# Tuning an antibody Fv against a Paenibacillus DUF7660 protein

The target was a DUF7660 domain-containing protein from Paenibacillus, possibly a single domain of it, and the binder was an antibody Fv. All structures and effects on binding were estimated by a computer model, and none was measured.

Target sequence: MNPNDVSSKDELVAFLHTLRHDLTDNATSWENQTLESFLEAMAAWLNDSDDANSKTPTWSLLATSLLAGKAYE

Starting design: VH: QVQLQESGPGLVKPSQTLSLTCTVSAYSITNGGGWNWIRQHPGKGLEWIGYISFSGSTNYNPSLKSRVTISRDTSKNQFSLKLSSVTAADTAVYYCARDGKGNRLKSWGQGTTLTVSS VL: DIQMTQSPSSLSASVGDRVTITCRASQNIGSYLAWYQQKPGKVPKPLIYSASTLDSGVPSRFSGSGSGTDFTLTISSLQPEDVATYFCHQAFSYPQTFGAGTKLELK

Folding the sequences together gives this model.
């Protein structure tokens, strides 16, 4: 899963399905296994990231923030 | 808890390329965080070298950028530092570290000493 | 590059003393300031991140304050195991930079 390769809506949809399957198949690798902790981690990562300070969001920024939701602590 | 361990040669001659590897256990390097290299010079304190993110993106200290490559081997759960054209000024303890919230360096390896000597 | 000026460079204090260490950034870093403790021969250990948030397992006698350019690490009642060098660290902008350290000793 490489969020840097996500540059379109269709690629983001595919990325989300990959992330869903990863949660199902590899749940123990997820630091943030509840919806609450996932959303908190996304928000923290976006606040911490230089890309989050950009005025123009990108598909890759969104994909990266989703992956941070999995594991940012 | 995540554990990081540096490995490398200890001694390198001037003009050679330093190559260090950080082995990460109890956590996949693709699962989150930025994977950092830091060095500590005798008497000069700490210097951030750069990182590779869990997605493979890199960022390097501009003072070292022309000589630094940080890469990863996800199958071995390792990330590596190459520093070319070393001089005595590159003598330091080298640490690998994982960042976390607030961009602090949350988890550190034990450090490995590199000496550059003729 | 953001320079981090840490003071004092060293200090001596007695067990039970209130200890204050300061860190000044050359430009506004918001609250992206962390503190680390390094004992001789050991790796740096995170103490505080985001200026004032205590890291897991850090004793409550440690606290951090400040935002913008001026930051303070406080030990409310010094213990013998607090003898170490303390570093501040900004992670607001690249390259990340550190203060030169404050060596804390017992009298």
């Amino acid at each position: 899963m490489n969020p840097n390769d996500v540059s379109s809506k269709d690629e983001l949809v595919a990325f989300l399905h990959t992330l869903r399957h990863d949660l199902t198949d590899n749940a123990t690798s997820w630091e943030n296994q509840t919806l609450e902790s996932f959303l908190e981690a996304m928000a923290a990562w976006l606040n911490d990231s230089d890309d989050a300070n950009s005025k123009t969001p990108t598909w890759s920024l969104l994909a990266t923030s989703l992956l941070a939701g999995k594991a940012y602590e | 808890q995540v554990q990081l361990q540096e490995s490398g040669p200890g001694l390198v001659k001037p003009s050679q390329t330093l190559s260090l590897t950080c082995t990460v256990s109890a956590y996949s390097i693709t699962n989150g965080g930025g994977w950092n290299w830091i060095r500590q010079h005798p008497g000069k304190g700490l210097e951030w070298i750069g990182y590779i993110s869990f997605s493979g993106s890199t960022n390097y200290n501009p003072s070292l950028k022309s000589r630094v490559t940080i890469s990863r081997d996800t199958s071995k759960n390792q990330f590596s530092l190459k520093l070319s054209s070393v001089t005595a000024a590159d003598t330091a303890v080298y640490y690998c570290a994982r960042d976390g919230k607030g961009n602090r360096l949350k988890s550190w390896g034990q450090g490995t000493t590199l000496t550059v000597s003729s | 590059d953001i320079q981090m000026t840490q003071s004092p460079s060293s200090l001596s204090a007695s067990v039970g003393d209130r200890v204050t260490i300061t860190c000044r950034a050359s430009q506004n870093i918001g609250s992206y300031l962390a503190w680390y403790q390094q004992k001789p021969g050991k790796v740096p250990k995170p103490l505080i991140y985001s200026a004032s948030t205590l890291d897991s397992g850090v004793p409550s006698r440690f606290s951090g304050s400040g935002s913008g350019t001026d930051f303070t690490l406080t030990i409310s009642s010094l213990q013998p195991e607090d003898v170490a060098t303390y570093f501040c660290h900004q992670a607001f902008s690249y390259p990340q930079t550190f203060g030169a350290g404050t060596k804390l000793e017992l009298k």

Numbering runs sequentially along each chain. The prefixes H: and L: mark the binder's heavy and light chains, and residues without a prefix belong to the target.

The starting Fv sat on a largely helical surface and its adjoining loops. In CDR-H3, H:K101 formed a salt bridge with E40, H:G102 and H:N103 hydrogen-bonded to D48, and H:R98, H:G100 and H:K106 met the target's tail, A71 to E73. H:F54 rested on T64, while the light chain reached N47 and D48 through L:Y32 and D50 through L:Y94. Each trial was built on, and compared with, the best design so far, called the working design.

## Trial 1: H:G102D/L:Y32Q

Both original residues engaged D48: H:G102 through a backbone hydrogen bond, and L:Y32, in CDR-L1, through packing and a hydrogen bond. The tyrosine also bonded to the backbone of N47.

The pair was predicted to impair binding and was dropped. The model could not place the variant reliably, so its contacts are unknown. An aspartate beside D48 may have been repelled, and glutamine lacks tyrosine's flat packing surface, but the two effects could not be separated.

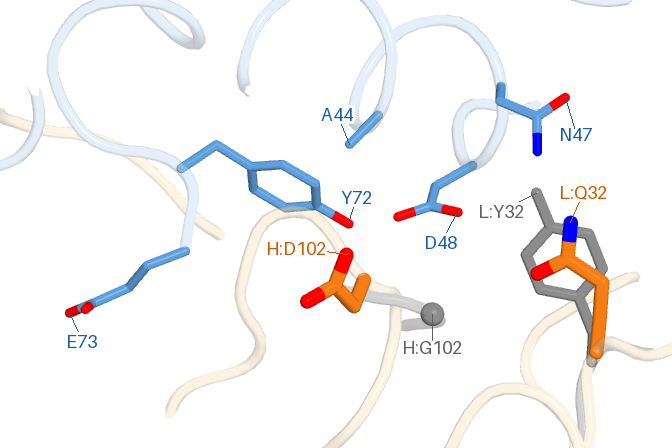
H:G102D/L:Y32Q is overlaid on the earlier pose near N47 and D48, with old side chains gray, new ones orange and target residues blue. Only one of the repeated predictions is pictured each time, with dashes for its possible hydrogen bonds; a bond that most other predictions lack is treated as absent in the text.

## Trial 2: H:F54Y

H:F54, in CDR-H2, packed against the helical residue T64. Adding a hydroxyl to its ring was predicted to boost binding, and the mutation entered the working design.

The tyrosine kept T64, also packed against W45 and D51, and hydrogen-bonded to N4 through its own backbone. An aromatic ring with a polar tip plausibly suited this mix of nonpolar and acidic neighbors.

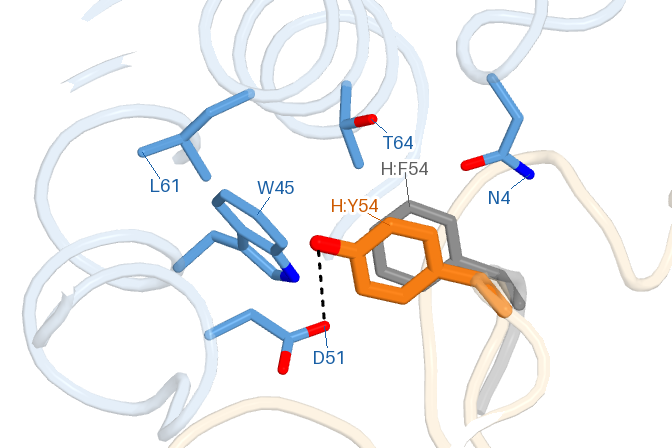
H:F54Y is shown near N4, W45, D51 and T64, with the old binder overlaid on the new pose.

## Trial 3: H:T30L/H:N31I

In CDR-H1, H:T30 only grazed the target's N-terminus, M1 to N4, and H:N31 lay against L67. Replacing both gave a predicted gain, and both mutations were carried forward.

H:L30 packed against N2, and H:I31 covered L67 and A71. Elsewhere, H:S55 gained a hydrogen bond to N53 and H:R98 a salt bridge with E73. Hydrophobic side chains probably matched the nonpolar L67 and A71 patch better, although neither mutation was tested alone.

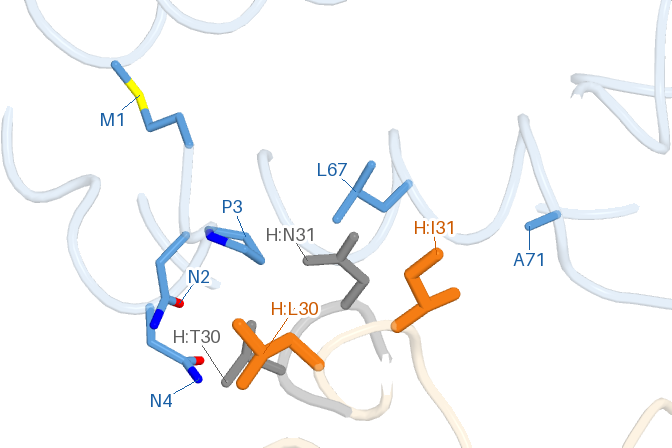
H:T30L/H:N31I is shown with M1 to N4, L67 and A71.

## Trial 4: H:K101Y

H:K101 paired its charge with E40 and, in the working design, ran along A41, A44, Y72 and E73. Tyrosine here was predicted to diminish binding and was not kept.

The ring packed against those same neighbors, but the salt bridge disappeared. Packing alone apparently could not replace a positive charge on this acidic surface.

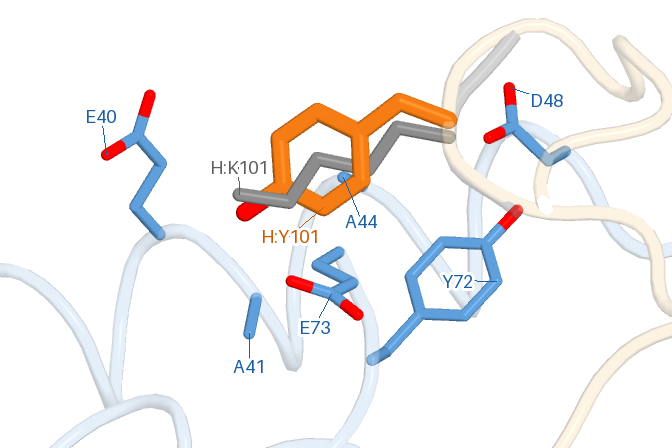
H:K101Y is shown among E40, A41, A44, Y72 and E73.

## Trial 5: H:L30T/H:K101R

This trial returned H:L30, which rested on N2, to threonine and replaced the lysine facing E40 with arginine. The result was a predicted loss, leaving the working design unchanged.

Threonine hardly reached the N-terminus. Arginine kept the E40 salt bridge and bonded to the backbone of Y72, but no longer packed on A44. H:K106 took over the E73 salt bridge from H:R98, while H:Y27 lost A71 and H:Y54 lost D51. Reduced packing at either mutated site could have been responsible.

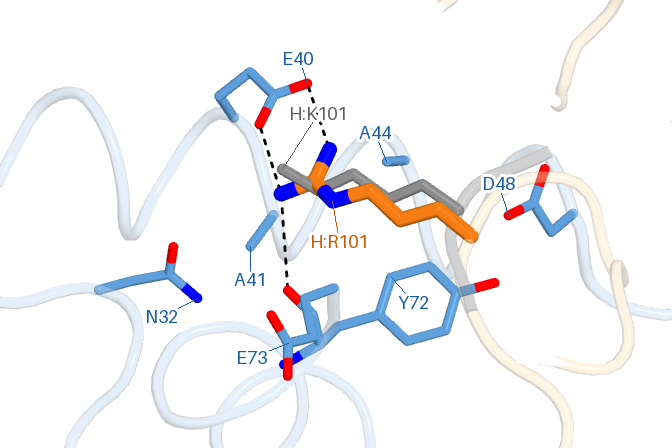
H:K101R is shown near E40, A41, A44, Y72 and E73.

## Trial 6: H:R104D

H:R104, in CDR-H3, hydrogen-bonded to the backbone of E73, the target's last residue. Reversing its charge was predicted to be very harmful, so arginine stayed.

Aspartate made no lasting contact with the target, and the H:S55 bond to N53 and the H:K101 packing on A41 also vanished. A short, negative side chain probably could neither reach the acidic tail nor be comfortable near it.

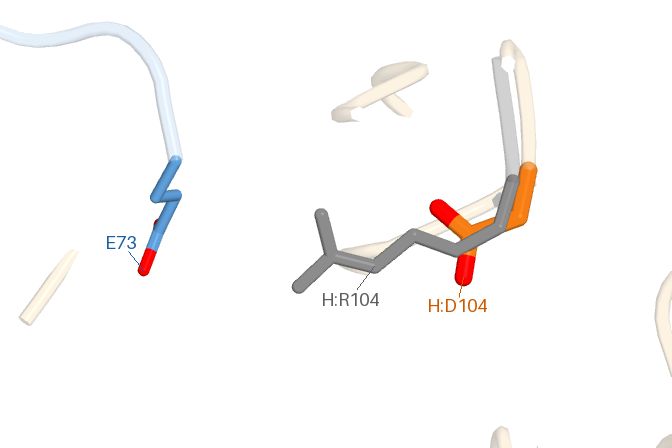
H:R104D is shown beside E73.

## Trial 7: L:Y94F

L:Y94, in CDR-L3, by now only brushed D50. Removing its hydroxyl was predicted to be harmless but brought no clear benefit, and it was not adopted.

Phenylalanine brushed D50 just as lightly, suggesting that the hydroxyl contributed little at this edge of the interface.

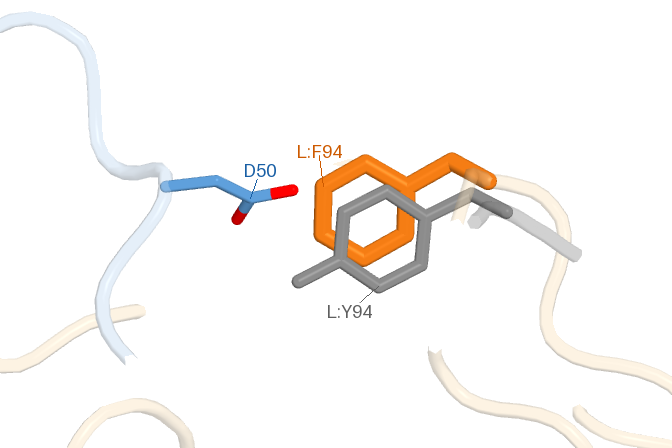
L:Y94F is shown beside D50.

## Trial 8: H:G32V/H:K101Y

H:G32, in CDR-H1, had marginal contact with W45, while H:K101 held its salt bridge with E40. Together, the mutations were predicted to impair binding and were set aside.

Valine packed against W45, L67, A68 and Y72. Tyrosine bonded to the backbone of A41 but again gave up the salt bridge. Because H:K101Y alone had already produced a predicted loss, it may have been the cause here, and the value of valine remained unknown.

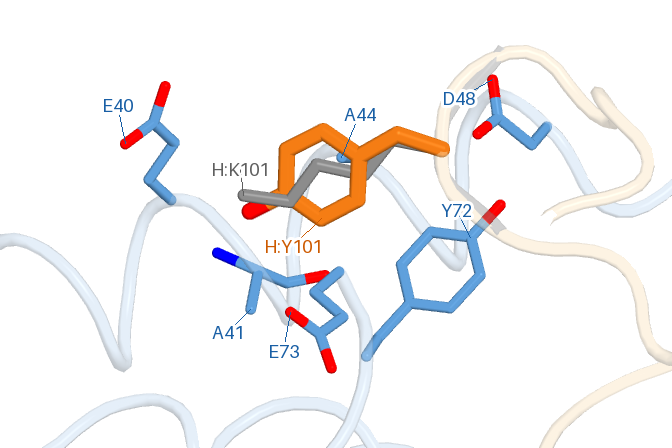
H:K101Y is shown with E40, A41, A44, Y72 and E73.

## Trial 9: H:Y54W/H:S57Y

H:Y54 lay against W45, D51 and T64, and nearby H:S57 skimmed D51 and N53. Enlarging both left predicted binding essentially unchanged, so the working design stood.

Tryptophan packed against W45, N53, L61 and T64 and hydrogen-bonded to D51, while the new tyrosine rested on D51 and A52. The site seemed to accept larger rings, but the contacts did not explain why the extra packing brought no advantage.

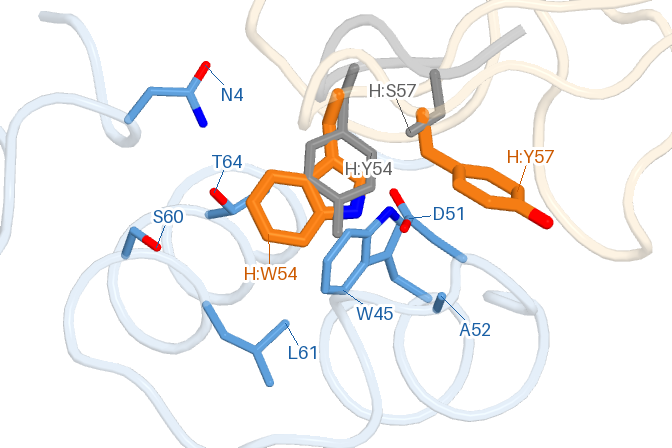
H:Y54W/H:S57Y is shown near W45, D51, A52, L61 and T64.

## Trial 10: H:K101W

Tryptophan replaced the lysine that reached past A41, A44 and Y72 to E40. A large predicted loss followed, and the lysine was retained.

No reliable pose emerged. Like tyrosine, tryptophan removed the charge, and its greater bulk may also have been hard to fit between the helix and the tail.

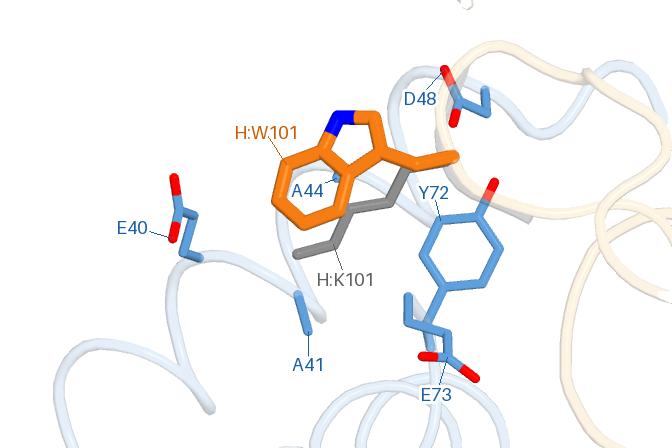
H:K101W is shown near E40, A41, A44, Y72 and E73.

## Trial 11: H:L30W/L:Y32F

H:L30 packed against N2, and L:Y32 hydrogen-bonded to D48 and the backbone of N47. This combination was predicted to diminish binding sharply and was discarded.

Tryptophan spread across M1, N2 and P3, whereas phenylalanine lost the hydrogen bonds and scarcely touched D48. The missing hydroxyl was a plausible cause, though a cost from the bulky tryptophan could not be excluded.

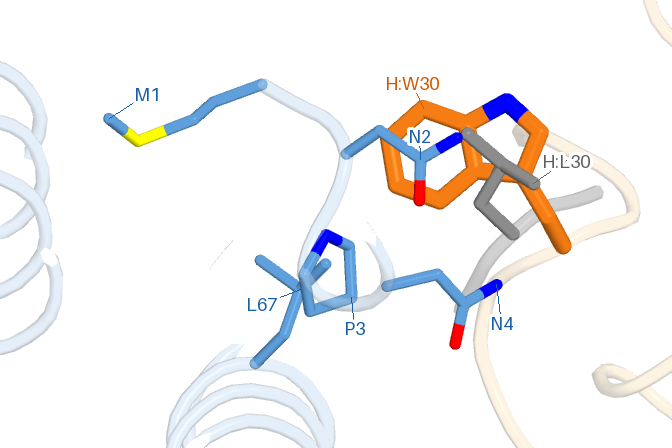
H:L30W is shown with the target's N-terminal residues M1 to N4 and with L67.

## Trial 12: H:G33L/H:K101R

H:G33, in CDR-H1, made only faint contact with W45, and H:K101 bridged to E40 while packing on A44 and its neighbors. The double mutation was predicted to be harmful and was not carried forward.

Leucine reached W45, D48, S49 and Y72, and the backbone of H:I31 gained a hydrogen bond to W45. As in trial 5, arginine preserved the salt bridge but lost A44. That repetition hinted that lysine's shape mattered along with its charge, although leucine might also have been too large.

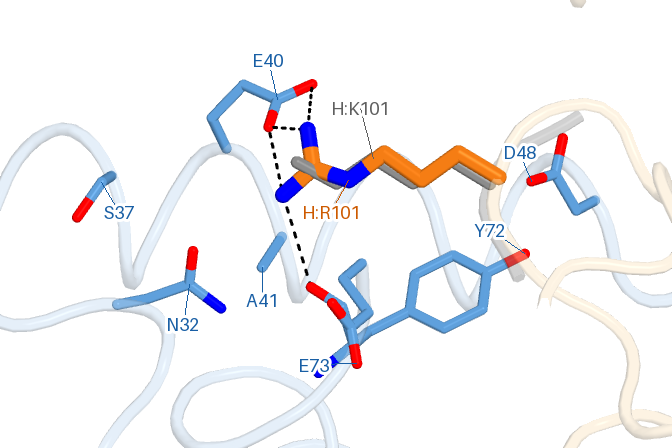
H:K101R is shown near E40, A41, D48, Y72 and E73.

## Trial 13: H:G33P

The same glycine at the fringe of W45 was now changed alone, to proline. This was predicted to improve binding greatly, and the variant became the working design.

Proline packed against W45, S49 and Y72. H:I31 gained a backbone hydrogen bond to W45 and packing on A68, and H:S53 settled against D51. These changes came despite the loss of the H:L30 contact with N2 and the L:Y32 bond to D48. The compact ring probably filled space beside the target's aromatic residues, and it may also have stiffened the loop in a favorable shape.

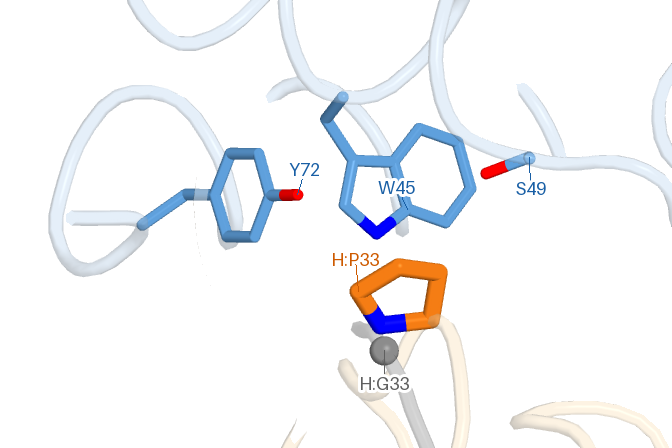
H:G33P is shown with W45, S49 and Y72.

## Trial 14: H:Y54V

H:Y54 now packed against W45, D51, S54 and T64 and hydrogen-bonded to the backbone of S54. Shrinking it to valine produced a predicted loss, so tyrosine remained.

Valine touched only D51, by packing and through a backbone hydrogen bond, and neighboring H:S55 lost its hold on N53. The position appeared to need a side chain large enough to reach the helical residues, as all the aromatic ones had.

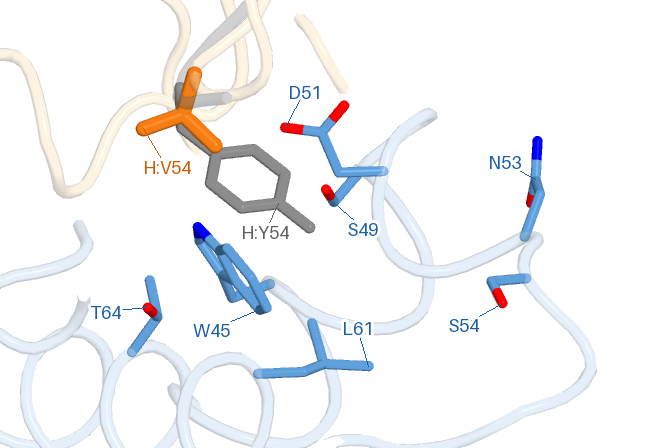
H:Y54V is shown near W45, D51, N53, S54 and T64.

## Trial 15: H:G102P

H:G102 hydrogen-bonded to D48 through its backbone. Proline at this position was predicted to impair binding severely and was rejected.

It made almost no contact with D48, and adjacent H:N103 lost both its hydrogen bond and its packing there. Proline has no backbone NH to donate and restricts loop geometry, which likely explained the damage. Unlike H:G33, this glycine was already using its backbone to hold the target.

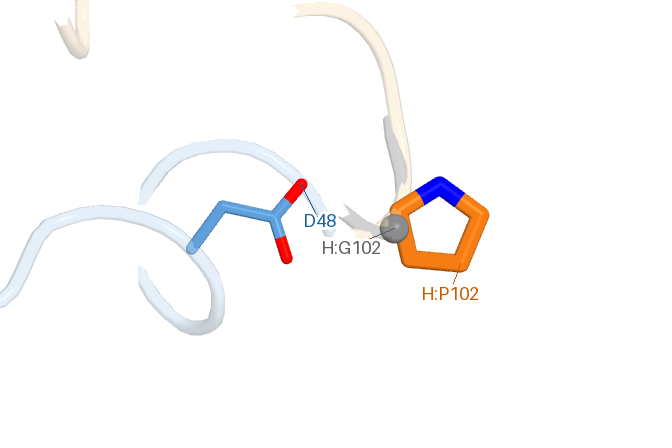
H:G102P is shown beside D48.

## Trial 16: H:I31L/H:S53K

H:I31 packed against L67 and A68 and bonded to W45 through its backbone. H:S53, in CDR-H2, touched and hydrogen-bonded to D51. Changing both brought a large predicted loss, and neither mutation was kept.

Leucine preserved isoleucine's contacts and added packing on W45 and A71. Lysine formed a salt bridge with D50 but abandoned D51, while H:Y54 lost its packing on S54 and H:S55 its bond to N53. The long lysine may have unsettled CDR-H2, although its effect was not isolated.

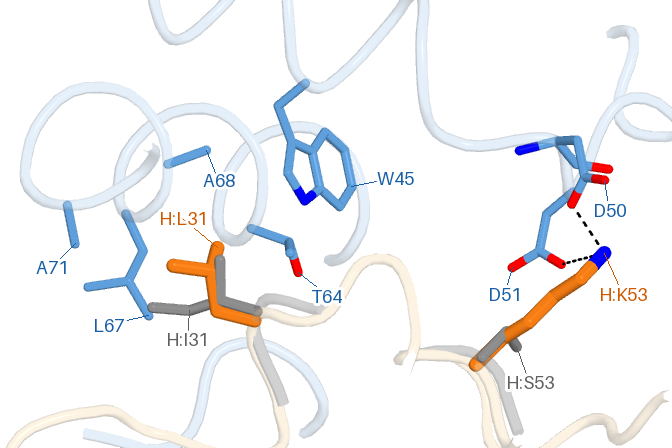
H:I31L/H:S53K is shown near W45, D50, D51, L67, A68 and A71.

## The final design

The best design came from trial 13 and carried H:T30L/H:N31I/H:G33P/H:F54Y. It was predicted to bind far better than the start, through a confidently modelled interface dominated by the heavy chain.

Final design: VH: QVQLQESGPGLVKPSQTLSLTCTVSAYSILIGPGWNWIRQHPGKGLEWIGYISYSGSTNYNPSLKSRVTISRDTSKNQFSLKLSSVTAADTAVYYCARDGKGNRLKSWGQGTTLTVSS VL: DIQMTQSPSSLSASVGDRVTITCRASQNIGSYLAWYQQKPGKVPKPLIYSASTLDSGVPSRFSGSGSGTDFTLTISSLQPEDVATYFCHQAFSYPQTFGAGTKLELK

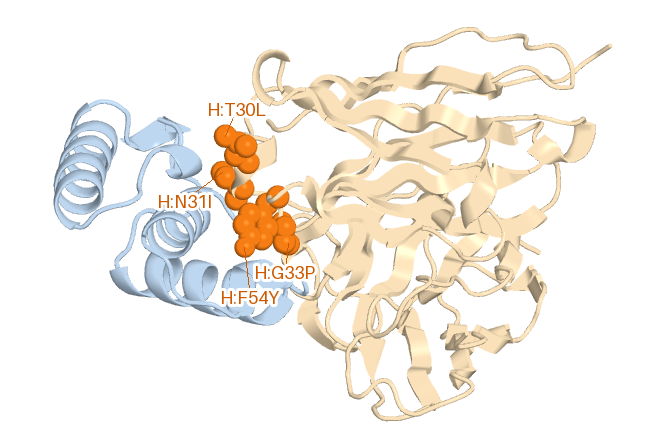
The final complex is shown with the target pale blue, the binder pale orange and the side chains that differ from the start as orange spheres.

## What this target wants from a binder

The predictions favored nonpolar packing on the patch formed by W45, L67, A68 and Y72. Proline at H:33 gave the largest predicted gain, and H:I31, introduced together with H:L30, covered the neighboring helix. H:54 called for an aromatic ring reaching W45 and T64, preferably tyrosine over phenylalanine, with serines at H:53, H:55 and H:57 hydrogen-bonding to D51.

The acidic residues favored positive partners in CDR-H3: lysine at H:101 for E40, and arginines at H:98 and H:104 for E73. D48 was best served by glycine at H:102, with its backbone free to hydrogen-bond, alongside H:N103.

The predictions argued against aromatics at H:101, aspartate at H:104, proline at H:102 and a small side chain such as valine at H:54. Arginine at H:101, lysine at H:53 and replacements of L:Y32 also warranted caution, though they were tested only in combinations. Extra contacts or a new salt bridge did not guarantee a predicted gain, especially when existing interactions were lost along the way.